Side-chain changes in a minibinder against a putative AsnC family regulator

The target is a putative AsnC family transcriptional regulator from Donghicola. The site comprises a strand, a neighbouring helix and the loop between them, and the binder is an 80-residue miniprotein. Every complex described here is a computer model, and every outcome is a prediction drawn from such models, not a measurement.

Target sequence: MQLDATDLALIAALSENARMSVSTIARRIGLARTTVQARLERLEKSGVIEGYSIRLGAGARPAISGTLLVCTDPHETSAIVGRIKSLPEVKAIHSASGRYDLVIEVATDDTATLDRTLEWIGSARGVKEIESLIHLATKLERRT

Starting binder sequence: GYTVRLLEYQRSPDRLVRAKLRVDFDDYEMDLFLQFLLGEDGRPMLIRQRKEYESLPADVDPEEVFARGRRLVERVIAAQ

A model of the two together, with the target as the first chain:
């Protein structure tokens, strides 16, 4: 599916504010409301826009965030990913290039939970190495 | 069975603990490297681990091996 300049402008507006009204987008882009609505529906139906989510403020977020860098035995990686997908404190799992096989983002309410998570992941067959990088402060975070 | 031995132990002034353990199975061996950050209350939090081995028998329970290694290091931490 080919995206034109209007599609990109619509996506940019919603990336800035997902609750921006069709009326506001239409004024910004210089199109009729019905045209913007039809474009938005097409982008959603086609899967270009997969969905929407929220970002929680500091008061509602888990207190501790961290990044886990994991080396695995290659034939065990799928089982390891399956084991850790069920953990609610695991927010993202990436396969990575470089010396680590997985990059895992975690967020927990306290250090005891983080410790149990690290032990659970690290004790699995095929996990060769974990290094945890606990986030001391977030210097920049962008919506995308 | 298997045995777990603490080969190296280092506690730094900044509350970092590094340990090297050797796990001996009948025909195999594993080195286990653990790194903890100690809280102000002295409670250890595991922040890094690495296992080195050429092969690991299929009948080995890696969760129990890890737990035994961790408990050994925690006893040394508590004694200091």
């Amino acid at each position: 599916m080919q995206l034109d300049a209007t599609d990109l402008a619509l996506i940019a507006a919603l990336s800035e504010n997902a609750r921006m009204s069709v009326s506001t987008i239409a004024r910004r882009i210089g199109l009729a409301r019905t045209t913007v609505q039809a474009r938005l529906e097409r982008l959603e139906k086609s899967g270009v826009i997969e969905g929407y989510s929220i970002r929680l403020g500091a008061g509602a977020r888990p207190a501790i965030s961290g990044t886990l860098l994991v080396c695995t035995d290659p034939h065990e990686t799928s089982a390891i990913v399956g084991r850790i997908k069920s953990l609610p404190e695991v927010k993202a799992i990436h396969s990575a290039s470089g010396r680590y096989d997985l990059v895992i983002e975690v967020a927990t309410d306290d250090t005891a939970t983080l410790d149990r998570t690290l032990e659970w992941i690290g004790s699995a067959r095929g996990v060769k190495e974990i290094e945890s990088l606990i986030h001391l402060a977030t210097k920049l975070e962008r919506r995308t | 069975g298997y045995t777990v031995r603490l080969l190296e132990y280092q506690r730094s002034p900044d509350r970092l603990v590094r340990a090297k353990l050797r796990v001996d199975f009948d025909d195999y061996e594993m080195d286990l490297f653990l790194q903890f950050l100690l809280g102000e209350d002295g409670r250890p939090m595991l922040i890094r681990q690495r296992k080195e081995y050429e092969s690991l028998p299929a009948d080995v329970d890696p969760e129990e091996v890890f737990a035994r290694g961790r408990r050994l290091v925690e006893r040394v931490i508590a004694a200091q």

The binder's fourth strand pairs with the target strand from Lys128 to Ser132. The following binder loop passes target Arg125, and a binder helix lies against the target helix bearing Asp115, Glu119 and Ser123. Each mutant is made from, and compared with, the incumbent, the best design so far. All changes are in the binder.

Met45His replaces a fourth-strand methionine that rests against target Thr111, Leu114 and Ile134. The modelled interface deteriorates, and the mutant has no reliable placement on the target. A polar, rigid imidazole probably suits this largely nonpolar patch less well than a flexible thioether.

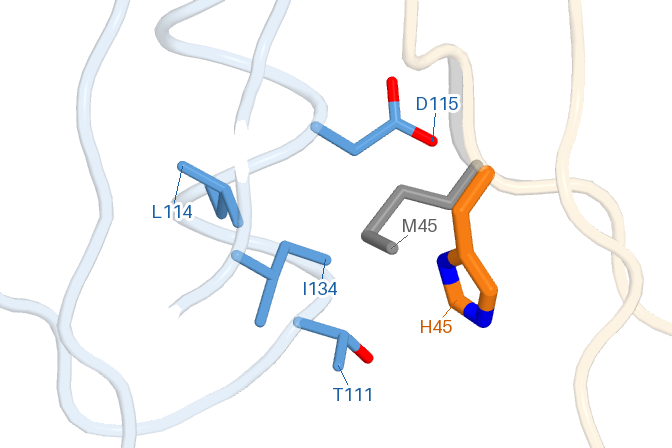
Met45His beside target Thr111, Leu114, Asp115 and Ile134, with the old side chain gray, the new one orange and target residues blue. Each close-up shows one of several predicted models, with close polar atoms joined by dashes; only those that persist from model to model count as bonds in the text.

Gln49Lys alters a residue on the same strand that pairs backbones with target Ile130, lies against Ile130 and Gly122, and hydrogen-bonds to the Gly122 backbone. Predicted binding is much weaker, with no dependable pose. Lysine may bring a charge into a sheltered space with nothing to compensate it.

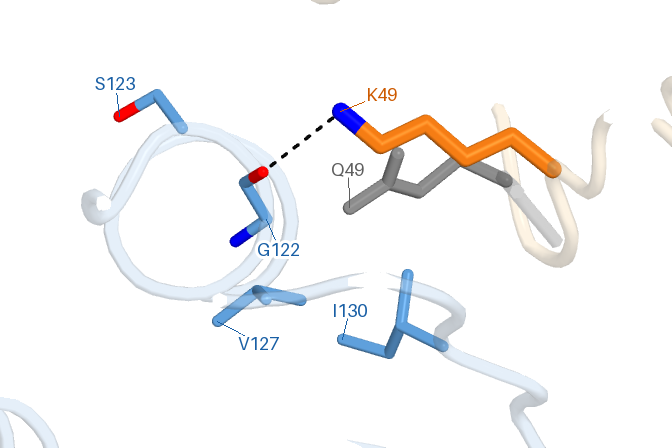
Gln49Lys with target Gly122, Ser123, Val127 and Ile130.

Leu46Trp enlarges a strand residue whose backbone hydrogen-bonds to target Asp115. This mutant comes out far behind in the prediction. Its position is uncertain, but the indole may be too bulky to let the strand approach the target helix.

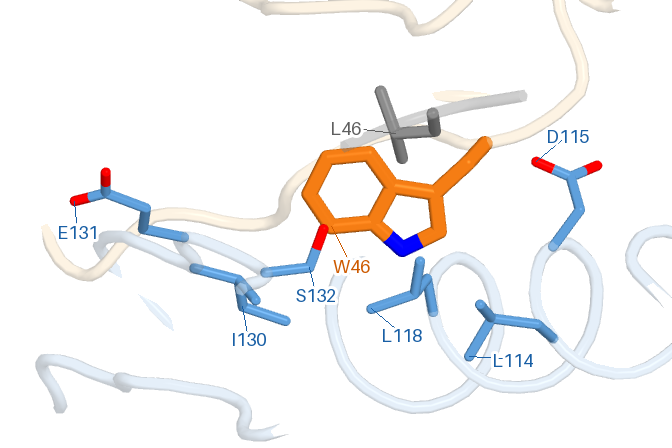
Leu46Trp overlaid on the earlier design's pose, near target Leu114, Asp115, Leu118 and Ser132.

The next mutant combines Arg48Tyr and Val60Ile. Arg48 forms a salt bridge with target Glu129 and touches Glu131, although it also sits near the like-charged Arg99; Val60, in the loop, hydrogen-bonds through its backbone to target Arg125. The pair is predicted to impair binding, and no clear pose emerges. Loss of the salt bridge is a plausible cause, though the larger loop residue could contribute.

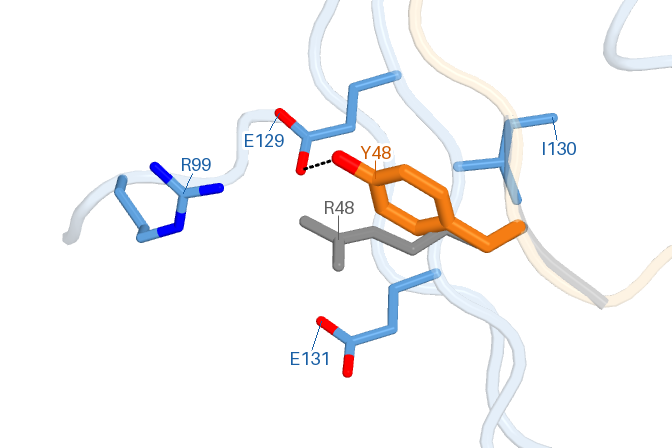
Arg48Tyr with target Arg99, Glu129, Ile130 and Glu131.

Leu56Glu and Arg70Phe are made together. Leu56 only grazes target Arg125 from the loop, while helical Arg70 forms salt bridges with target Asp115 and Glu119. The mutant comes out behind in the prediction and cannot be placed with confidence. Phenylalanine cannot neutralize those carboxylates, which may outweigh any attraction between Glu56 and Arg125.

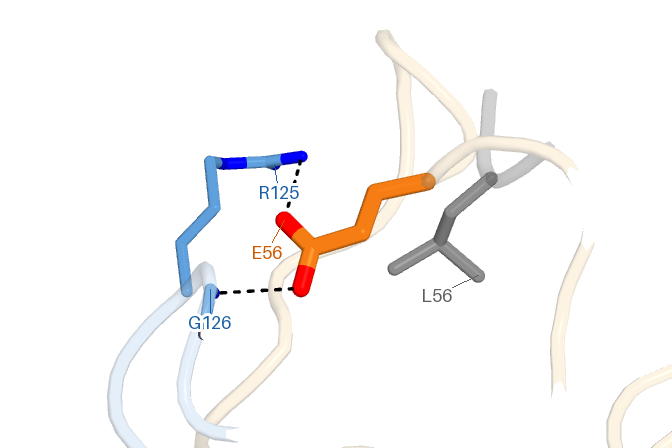
Leu56Glu near target Arg125 and Gly126.

Tyr28Phe and Met45Leu pair a third-strand position lacking persistent target contact with the methionine on target Thr111, Leu114 and Ile134. The modelled interface improves, and this mutant becomes the incumbent, carrying both changes forward. Leu45 lies against target Leu114 and Asp115, while Phe28 still makes no lasting contact. Leucine may fill the patch with less conformational freedom to lose, but an effect of Phe28 on the binder's fold cannot be excluded.

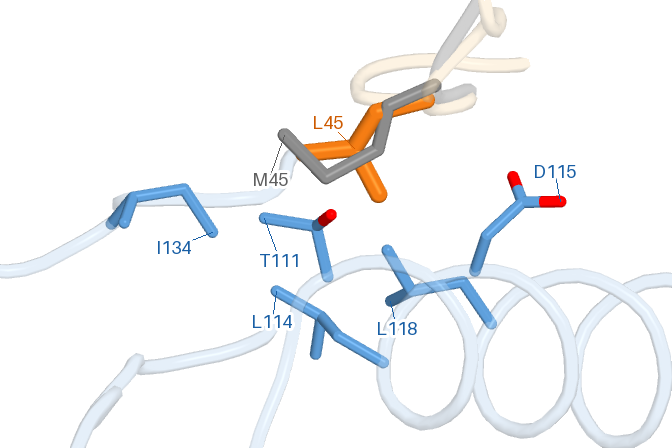
Met45Leu with target Thr111, Leu114, Asp115, Leu118 and Ile134.

Ile47Val shortens a strand residue whose backbone hydrogen-bonds with target Ser132. Predicted binding is far weaker, and the pose is unresolved. Valine has the same backbone groups, so those contacts do not explain the result; the missing methyl group may matter for packing that supports the strand.

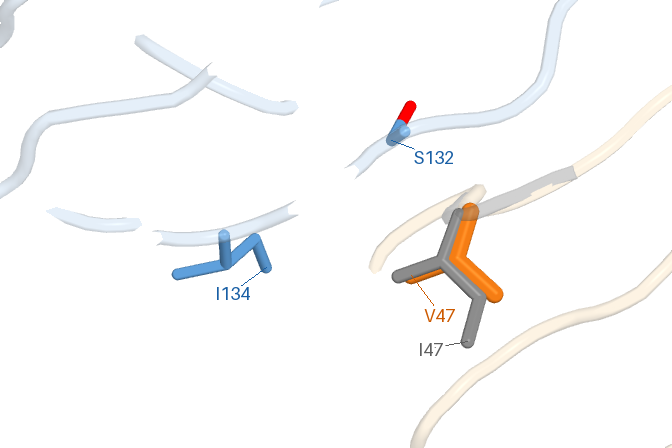
Ile47Val beside target Ser132 and Ile134.

Another mutant joins Ile47Val, at the Ser132 pairing, with Leu16Pro, at a second-strand position without sustained target contact. It falls far behind in the prediction. Here Val47 keeps the hydrogen bonds to Ser132, and Pro16 makes no stable contact. Proline can disturb a sheet, but Ile47Val alone already fares poorly, so the cost of Pro16 is unknown.

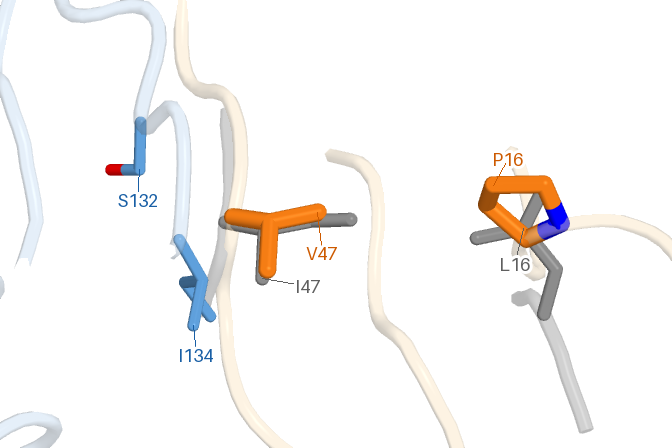
Ile47Val and Leu16Pro, with target Ser132 and Ile134.

Lys51Pro changes a fourth-strand residue that pairs backbones with target Lys128 and hydrogen-bonds to the backbone of Gly122 and Val127. The modelled interface deteriorates sharply, leaving no trustworthy pose. Proline has neither a backbone amide hydrogen nor a side-chain amine, so it probably forfeits both kinds of interaction.

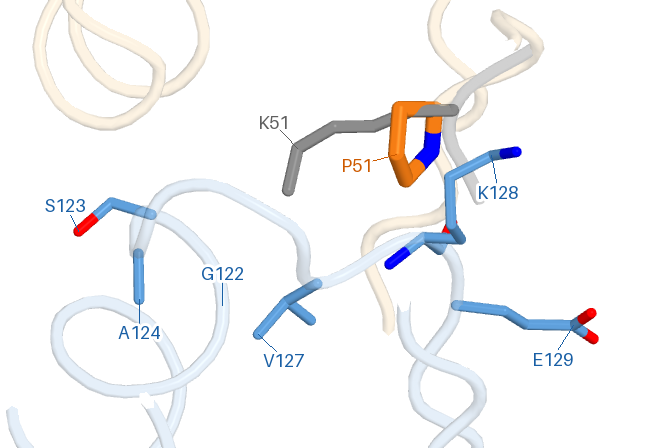
Lys51Pro superimposed on the earlier design's pose, with target Gly122, Ala124, Val127 and Lys128.

Val23Ala trims a second-strand residue that has no consistent contact with the target. The change is predicted to impair binding greatly. Ala23 also stays clear of the target, and binder Lys51 gains packing against target Lys128. These contacts do not account for the loss, which may reflect poorer packing within the binder.

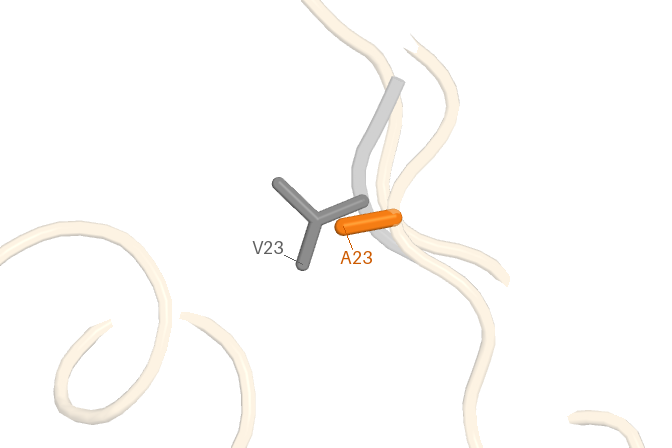
Val23Ala, with no target residue near enough to be drawn.

Val60Ala and Arg70Gln alter the loop residue whose backbone binds target Arg125 and the arginine that bridges target Asp115 and Glu119. Predicted binding is much weaker, without a settled pose. Neutral glutamine cannot form the salt bridges, echoing the Arg70Phe mutant, but neither mutant tests position 70 alone, and alanine may also loosen the loop.

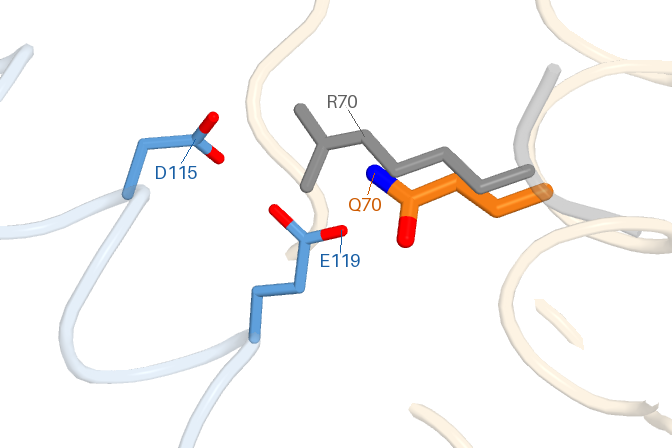
Arg70Gln facing target Asp115 and Glu119.

Phe28Tyr restores the original residue at a position without regular target contact, and Glu63Gln alters a helix residue that forms a salt bridge with target Arg83 and touches Ser123. Together they come out far behind in the prediction, and the binder's placement is unclear. Glutamine keeps the shape but not the charge, suggesting that the salt bridge matters, although the restored tyrosine may share the blame.

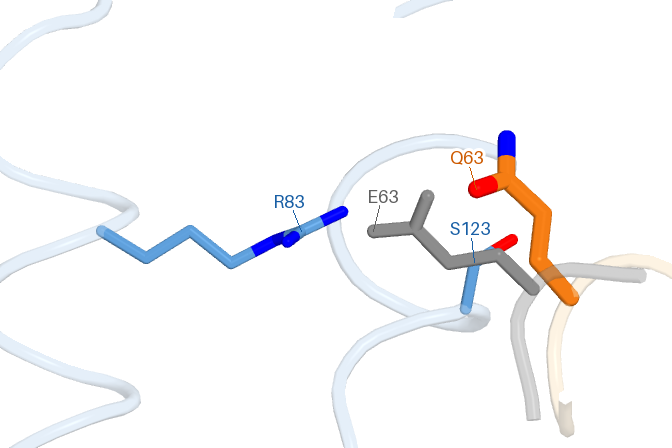
Glu63Gln with target Arg83 and Ser123.

Arg48Glu reverses the charge that pairs with target Glu129 near Arg99 and Glu131, and Leu56Met replaces a leucine that, in the incumbent, rests on target Arg125. The modelled interface deteriorates markedly and yields no firm pose. Repulsion from Glu129 and Glu131 may exceed any attraction to Arg99, though the methionine's part cannot be separated.

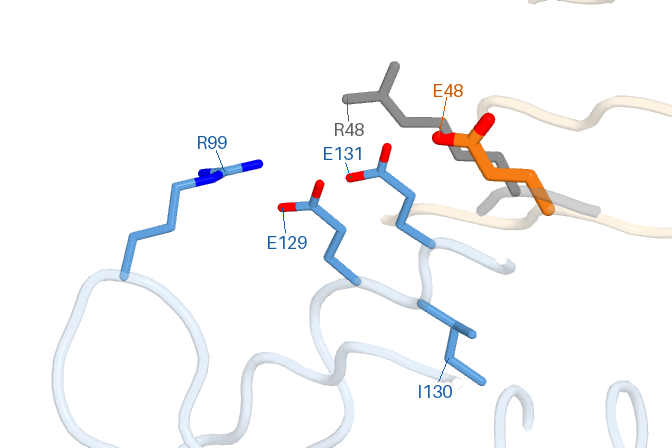
Arg48Glu among target Arg99, Glu129, Ile130 and Glu131.

Pro62Lys replaces a proline near the start of the binder helix that lies against target Arg125. Predicted binding is far weaker, and no convincing arrangement is found. Lysine would put a positive charge beside the arginine and remove a ring that may hold the start of the helix in shape.

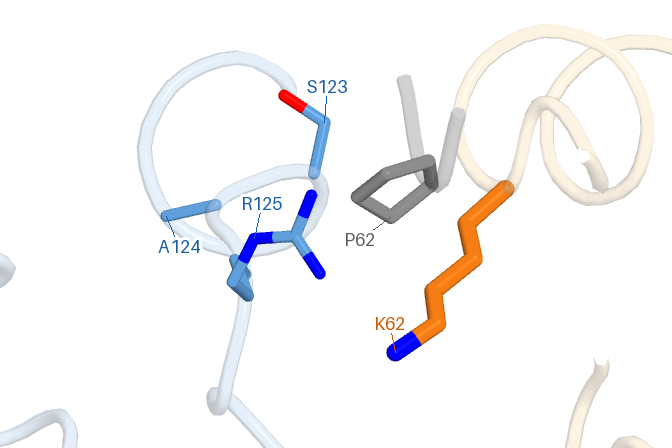
Pro62Lys next to target Ser123, Ala124 and Arg125.

Tyr53Arg changes a loop residue that hydrogen-bonds to target Asp73 and leans on Lys128. It is predicted to impair binding severely, with the pose left undetermined. Arginine could in principle pair with Asp73, but it probably repels Lys128 and lacks the aromatic ring that covers the lysine's hydrocarbon chain.

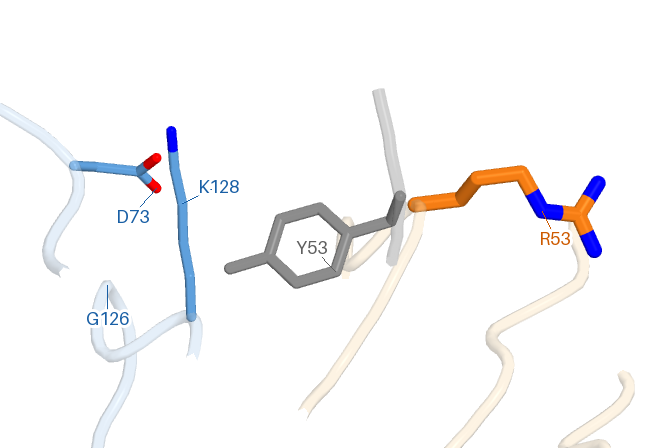
Tyr53Arg with target Asp73, Gly126 and Lys128.

Gln49Leu replaces the glutamine that, in the incumbent, touches target Gly122 and Ile130 and pairs backbones with Ile130, but no longer hydrogen-bonds to Gly122. The mutant comes out far ahead in the prediction and becomes the incumbent. Leu49 keeps those contacts and adds target Glu129. Elsewhere, binder Leu45 reaches Thr111, Leu46 reaches Leu118, and Lys51 hydrogen-bonds to the Ala124 backbone. Together with the Gln49Lys result, this suggests a hydrophobic space between the target's helix and strand, where leucine avoids the cost of burying a polar group.

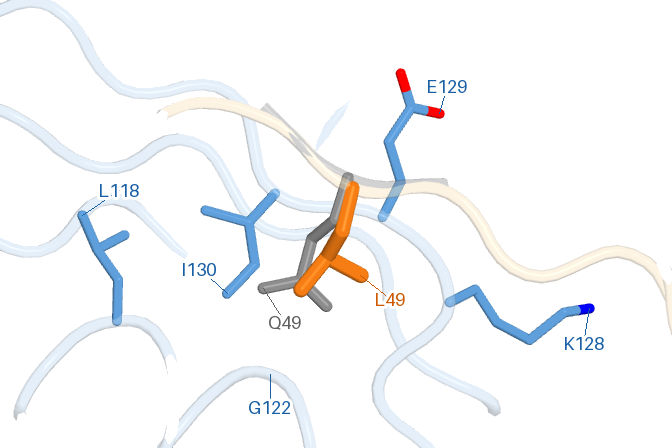
Gln49Leu with target Leu118, Gly122, Glu129 and Ile130.

The best design overall carries Tyr28Phe, Met45Leu and Gln49Leu. Its predicted binding is far stronger than that of the starting design, and its interface is modelled with confidence.

Final binder sequence: GYTVRLLEYQRSPDRLVRAKLRVDFDDFEMDLFLQFLLGEDGRPLLIRLRKEYESLPADVDPEEVFARGRRLVERVIAAQ

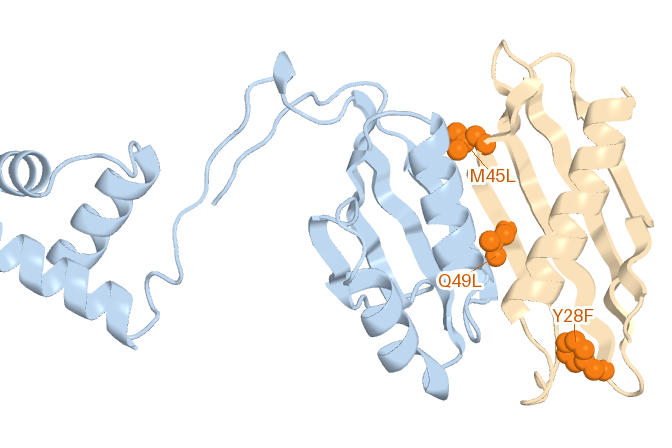
The final complex, with the target pale blue, the binder pale orange and side chains that differ from the start as orange spheres.

The predictions favor a binder strand that pairs with target Lys128, Ile130 and Ser132 through positions 51, 49 and 47. Along it they favor leucine at 49 most clearly, leucine at 46 and, alongside Phe28, at 45, isoleucine at 47, and lysine at 51 to reach the target's loop backbone. Tyr53 and Pro62 suit target Lys128 and Arg125, and the loop backbone between them also holds Arg125. Phe66 covers the target helix but is untested. Mutants with paired changes suggest keeping complementary charges: Arg48 for target Glu129, Glu63 for Arg83, and Arg70 for Asp115 and Glu119. The predictions disfavor histidine at 45, tryptophan at 46, proline at 51, positive charge at 49, 53 or 62, and smaller side chains at 23 or 47, even though neither of those side chains packs against the target.